# A minibinder against a Pseudomonas HD domain-containing protein

The starting design is a 63-residue helical minibinder that rests its second and third helices against an HD domain-containing protein from Pseudomonas.

Target: MNRKQDFYPQALAIAEELYAHKFRSGGKRPYIEHPLMLVEILRAHGFDDDDLLCGAILHDGIEENDHNQALVARLAKRCPVRVFNLLLEVTDAPGLAREARRQEQIDRAHGYTRSAALIRLADKLANMHDILSDPPKWAPKHILSYSEFAMRVVEICRPAAPGLADECKMVFEQIEARYTKPVMPEISSQSPS

Starting design: SAREVLIEQIKSTPVFLEEFIEILEEDDNIEENLKKLKAYLKFMGYNLPKEADRAIEEEKEKK

The two are predicted to dock like this:
Amino acid sequence: MNRKQDFYPQALAIAEELYAHKFRSGGKRPYIEHPLMLVEILRAHGFDDDDLLCGAILHDGIEENDHNQALVARLAKRCPVRVFNLLLEVTDAPGLAREARRQEQIDRAHGYTRSAALIRLADKLANMHDILSDPPKWAPKHILSYSEFAMRVVEICRPAAPGLADECKMVFEQIEARYTKPVMPEISSQSPS
Amino acid sequence: SAREVLIEQIKSTPVFLEEFIEILEEDDNIEENLKKLKAYLKFMGYNLPKEADRAIEEEKEKK
Repeated sequence: MNRKQDFYPQALAIAEELYAHKFRSGGKRPYIEHPLMLVEILRAHGFDDDDLLCGAILHDGIEENDHNQALVARLAKRCPVRVFNLLLEVTDAPGLAREARRQEQIDRAHGYTRSAALIRLADKLANMHDILSDPPKWAPKHILSYSEFAMRVVEICRPAAPGLADECKMVFEQIEARYTKPVMPEISSQSPS
Repeated sequence: SAREVLIEQIKSTPVFLEEFIEILEEDDNIEENLKKLKAYLKFMGYNLPKEADRAIEEEKEKK
């Protein structure tokens, strides 16, 4: 009868362990605020399935702990199978340089379950909101590069939640407006001779 | 059994799999734990998913 009991309270407790003493870029906000924002975004859009929310709260846990294999085994023990499988779906492979890691995420996005796609949409929305509200100390070209990568994942995941993907696009357009250099009517250094 | 063959093949892999095998052999959740092992093997790029599939099917037949 109760085959699908809520695991989220236990998943939240696990997340508090996984993200303990960790901070977002800038060093001031506890890391757990990020996966909590994913949960808030998903609930606000009417997605409240327990497995989904557990995946969202845990989604960075392996990556933020350096893909420690003993930790992964403990997660397998503590999590229901659907939660553990979802977590692995949304965990990037270890040991890849940034460009390869981004491309791997894009490639894998084509095969996501609906729950994995929803987590990625929420993740990209949360990260792009952070760029607007608490920008990283990155050059504008790196902010734009990340945001363009994020939108590639968003567009692949769009069928899972078109309205959420539209929100991602609106935030992306705000990032573009803020960080794209205005067109200069006179650029003497580019006047060919 | 397919489970025993799978476990034997896994023992030739990296060290951390021993702890994973111990957890996944628990009787309470044998089928579920085998599904977790399959997912982890795939995530790590091992070529043992077929053996995991067979082991999972054998556990289903016991029910």

All structures and binding outcomes here are computed, and none is measured.

On binder helix 2, F20 lies against target V72, A73, A76 and F84, and I23 meets target A73 and K77. In the flanking loops, F16 touches target Q69 and E26 forms a salt bridge with target K77.

On binder helix 3, E32 rests on target V81. K36 lies along target A76, V81 and F84 and hydrogen-bonds to the backbone of A76 and C79. Y40 covers target V72 and L88, and F43 meets target H67, L88 and T91. Every mutation is in the binder, and residues numbered above 63 belong to the target. Each design is compared with the best so far, called the working design.

## The two contact helices

For E19D+E32L+A39W, the predicted change in binding is a large decrease. Beforehand, E32 rests on target V81, while E19 grazes A70 and A39 grazes N85 and L88. The variant cannot be placed reliably on the target. Tryptophan may be too bulky at 39, but its effect is not isolated.

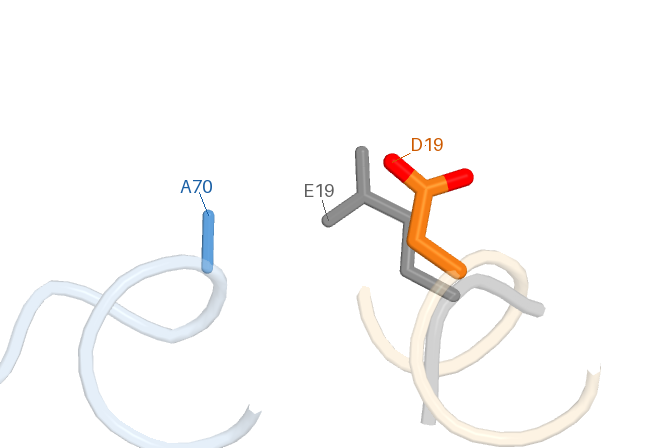
E19D is overlaid on the earlier pose near target A70, with the old side chain gray, the new one orange and the target blue. The close-ups each come from a single predicted structure, whose polar contacts are dashed; the text counts only contacts that most of the models share.

Given F20W, the variant is expected to surpass the working design in binding. The larger ring keeps target A73, A76 and F84 but gives up V72. Elsewhere, binder L17 reaches target Q69 and F43 reaches P94. Alanines leave room above a helix surface, which may suit the broad indole. F20W is carried forward.

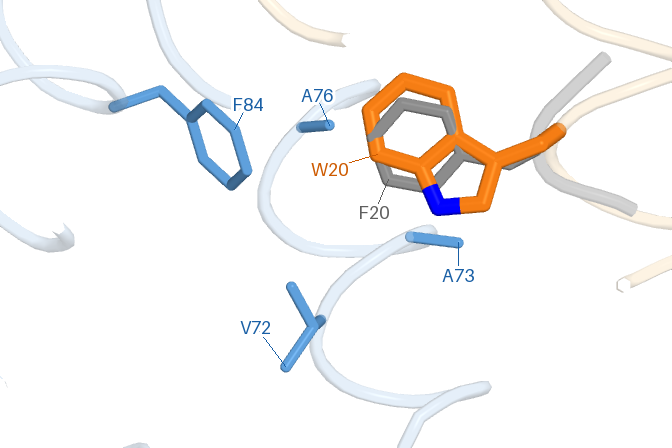
F20W is shown with target V72, A73, A76 and F84.

With E19N+A39W+Y40F+F43M in place, the binder is predicted to bind far worse, and no dependable pose emerges. The mutations alter residues that touch target A73, V72, L88 and the T91–P94 loop. Losing the F43 ring or crowding position 39 could each contribute. The working design stands.

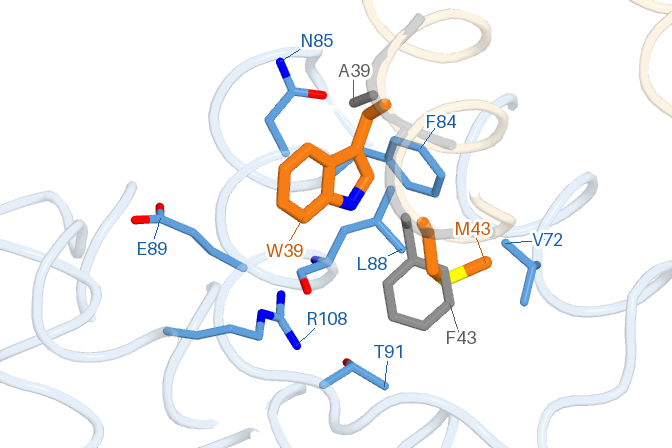
F43M and A39W are overlaid on the earlier pose near target residues including N85, L88 and T91.

Following E32A+A39L+Y40F+F43I, modelled binding is much weaker. The old side chains meet target V81, V72, L88 and the T91–P94 loop, but the new contacts are unknown because placement is uncertain. This set also enlarges residue 39 and removes both the Y40 hydroxyl and the F43 ring, so these possible causes stay entangled. It is dropped.

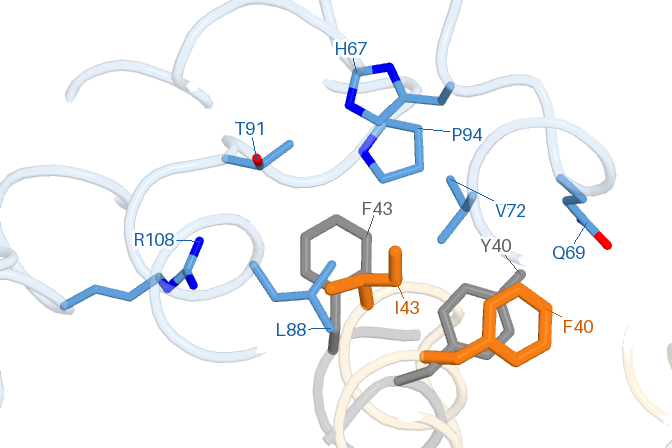
F43I and Y40F are overlaid on the earlier pose near target residues including H67, V72, L88 and T91.

The binder bearing F16K+E19D+I23L outperforms the working design in predicted binding. F16 has no stable contact by this stage, whereas K16 makes a backbone hydrogen bond to target Q69. Binder P14 gains one too, and L17 leaves Q69. The shorter D19 trades target A73 for A70, hydrogen-bonding to its backbone, and L23 adds A76 to the contact with K77. Closer seating along this target helix may explain the gain, and all three mutations are kept.

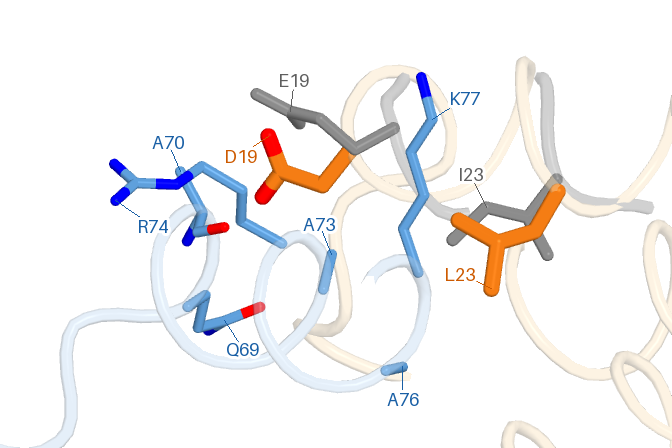
E19D and I23L are shown with target Q69, A70, A73, R74, A76 and K77.

## The aromatic contacts and their neighbours

Relative to the working design, D19L+E32Y+F43N is predicted to bind far worse, and it has no trustworthy pose. Leucine cannot make the side-chain hydrogen bond from D19 to target A70, and tyrosine adds bulk beside V81. A small polar asparagine is probably a poor substitute for the ring against target L88 and P94. None is retained.

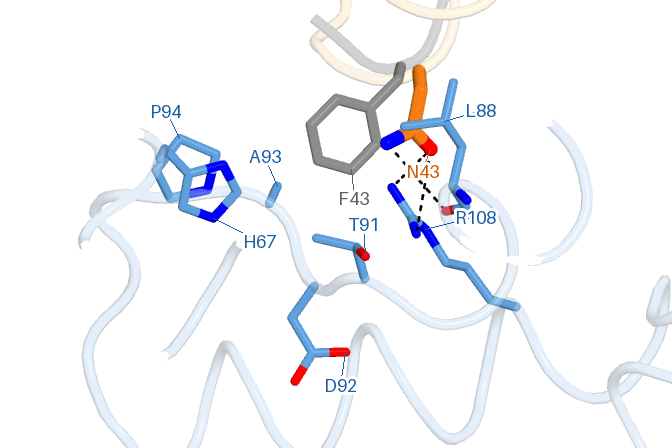
F43N is shown with target H67, L88, T91, D92, A93, P94 and R108.

For D19A+W20L+Y40R, the computed effect is a steep drop in binding, again without a reliable placement. The set removes the hydrogen-bonding group near target A70, shrinks the cover over A73, A76 and F84, and puts a charge where Y40 meets V72 and L88. Any of these could be costly, and the working design is unchanged.

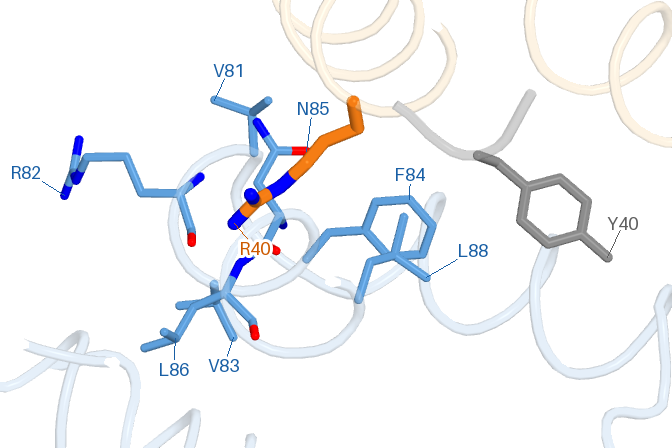
Y40R is overlaid on the earlier pose near target residues including V81, F84, N85 and L88.

Given S12K+E22L+K35R+A39S, the variant is expected to bind better than the working design. R35 settles against target V81, which K35 only brushes, and S39 turns a glancing contact into a hydrogen bond with target N85. Position 12 has no lasting contact either way. The gains appear to outweigh the loss of the E22 salt bridge to target K77 and of the hydrogen bonds from P14 and D19. All four mutations join the working design.

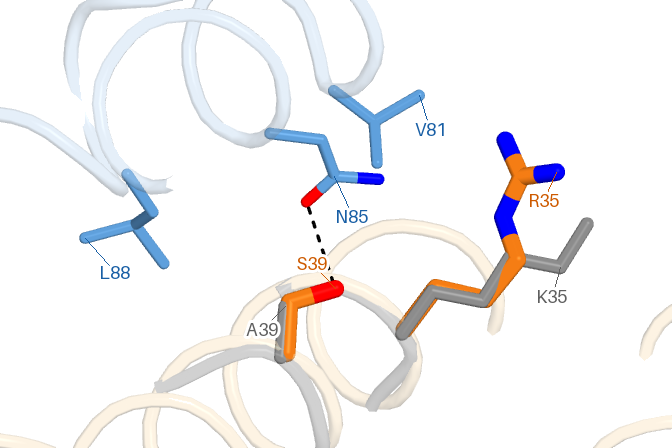
A39S and K35R are shown with target V81, N85 and L88.

With D19Y+R35E+F43L in place, predicted binding is much worse. Y19 adds target Q69 and binder M44 reaches P94, but E35 hardly meets V81. L43 touches only target T91 and A93, where F43 spans H67, L88, T91, D92 and P94. Binder L23 also loses A76, and Y40 loses L88. Thinner hydrophobic packing is a likely cause, and the set is discarded.

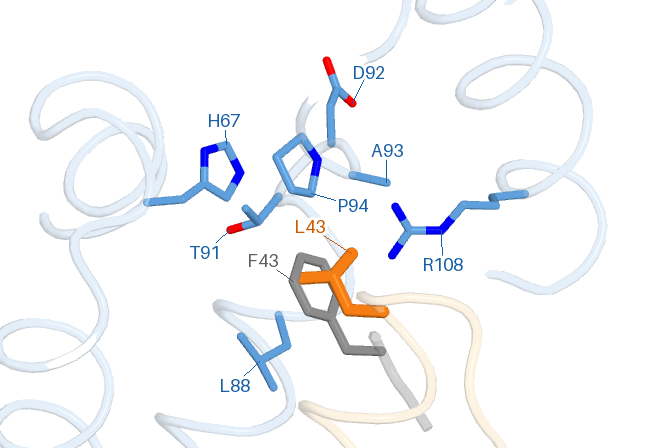
F43L is shown with target residues including H67, L88, T91, A93 and P94.

Following D19E+S39T+F43W, the binder is predicted to bind far more weakly. Several contacts look favorable: E19 adds target A73, T39 keeps the N85 hydrogen bond, W43 bonds to the backbone of L88 and T91, and E32 bonds to that of V81. However, residue 43 loses target D92 and P94, K16 loses its bond to Q69, and L23 leaves A76. The added hydrogen bonds apparently cannot make up for an altered fit, and the set is not kept.

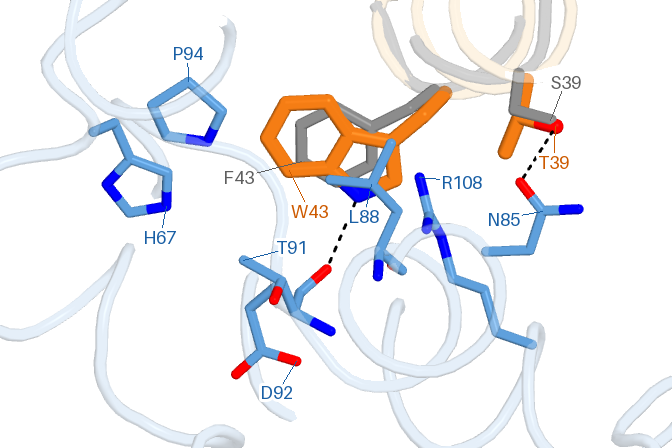
F43W and S39T are shown with target residues including H67, N85, L88 and T91.

The binder bearing D19P+W20Y+R35E falls far below the working design in modelled binding and is set aside. Y20 keeps target A73 but loses A76 and F84. P19 leaves A70 and only skims A73, while E35 loosens the contact with V81. Reduced packing could account for this, and proline may also disturb helix 2.

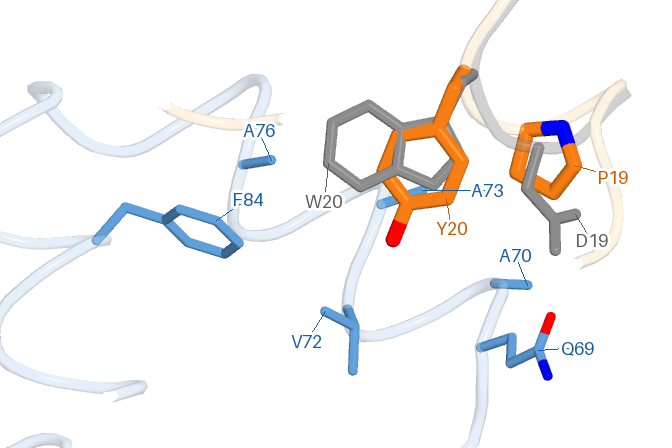
W20Y and D19P are shown with target Q69, A70, V72, A73, A76 and F84.

## Helix 4, helix 3 and the loops

Relative to the working design, A52L is predicted to bind about the same. Neither side chain at this helix 4 position holds a contact with the target. Binder M44 picks up target P94 without evident benefit, and the mutation is not carried forward.

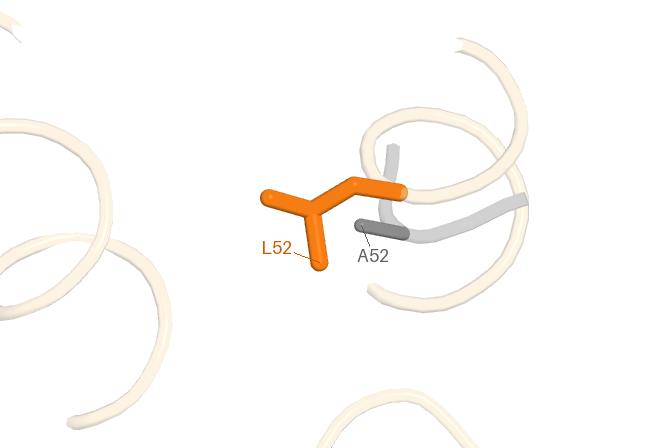
A52L is shown with no target residue close enough to draw.

For D19S+K36R+F43Y, the predicted change is a large loss of binding, with no dependable pose. D19 had rested on target A70. Arginine may fail to reproduce the K36 hydrogen bonds to the backbone of target A76 and C79, or the tyrosine hydroxyl may not fit beside the T91–P94 loop. These effects cannot be separated, and the working design stands.

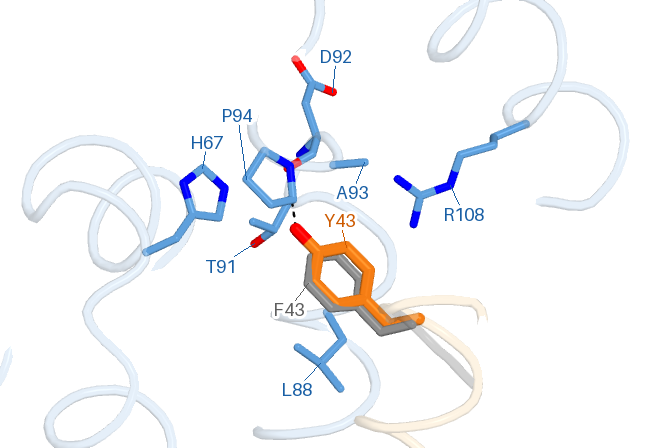
F43Y is shown with target residues including H67, L88, T91, D92 and P94.

Given D28E+I30A+R35I, the variant is expected to exceed the working design in binding. Positions 28 and 30 have no stable target contact before or after. I35 keeps target V81, a natural partner for a branched nonpolar side chain. Farther away, P14 regains its backbone hydrogen bond to target Q69, K16 lies against Q69, and D19 meets A73. The contacts do not reveal which mutation matters, and all three are kept.

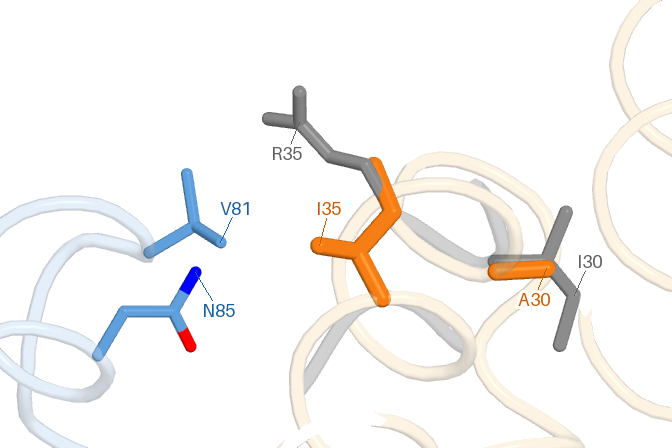
R35I and I30A are shown with target V81 and N85.

With K16E in place, the binder is predicted to bind about as well as before. Both residues lie against target Q69 and make a backbone hydrogen bond to it, which suggests that the sign of the charge matters little here. K16 stays.

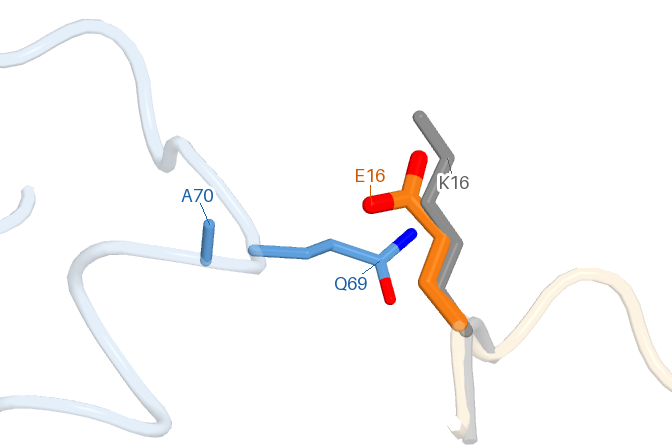
K16E is shown with target Q69 and A70.

## The whole interface

The best design overall is: SAREVLIEQIKKTPVKLEDWILLLEEDENAEENLIKLKSYLKFMGYNLPKEADRAIEEEKEKK

It carries S12K+F16K+E19D+F20W+E22L+I23L+D28E+I30A+K35I+A39S. Its interface is modelled with confidence, and it is predicted to bind far better than the starting design.

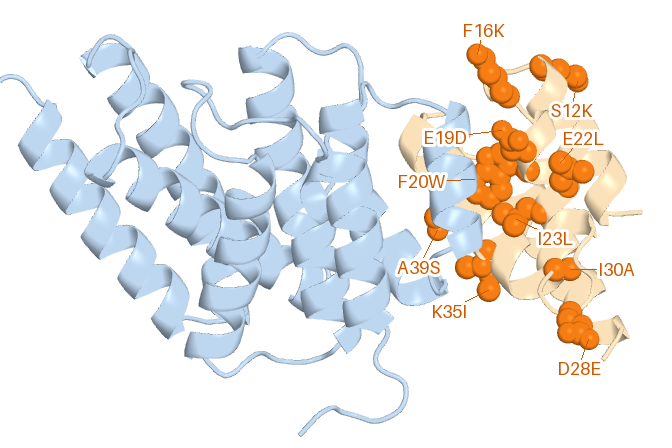
The final complex is shown with the target pale blue, the binder pale orange and side chains that differ from the start as orange spheres.

The predictions favor an aromatic core: tryptophan at binder position 20 over target A73, A76 and F84, tyrosine at 40 against V72 and L88, and phenylalanine at 43 across H67, L88 and the T91–P94 loop. Only F20W improves predicted binding as a lone mutation, so the other preferences are inferred from contacts and combined changes.

Around that core, the favored designs keep K36 bonded to the target backbone, E26 paired with target K77, and backbone hydrogen bonding from the loop around position 16 to target Q69. The best also has aspartate at 19, leucine at 23 against target A76 and K77, isoleucine at 35 on V81, and a small hydrogen-bonding serine at 39 for N85.

The predictions argue against replacing K36, Y40 or F43, putting leucine or tyrosine at 20, placing glutamate at 35, or going larger than serine at 39. Every design with such a change is predicted to bind far worse, though each carries other mutations too.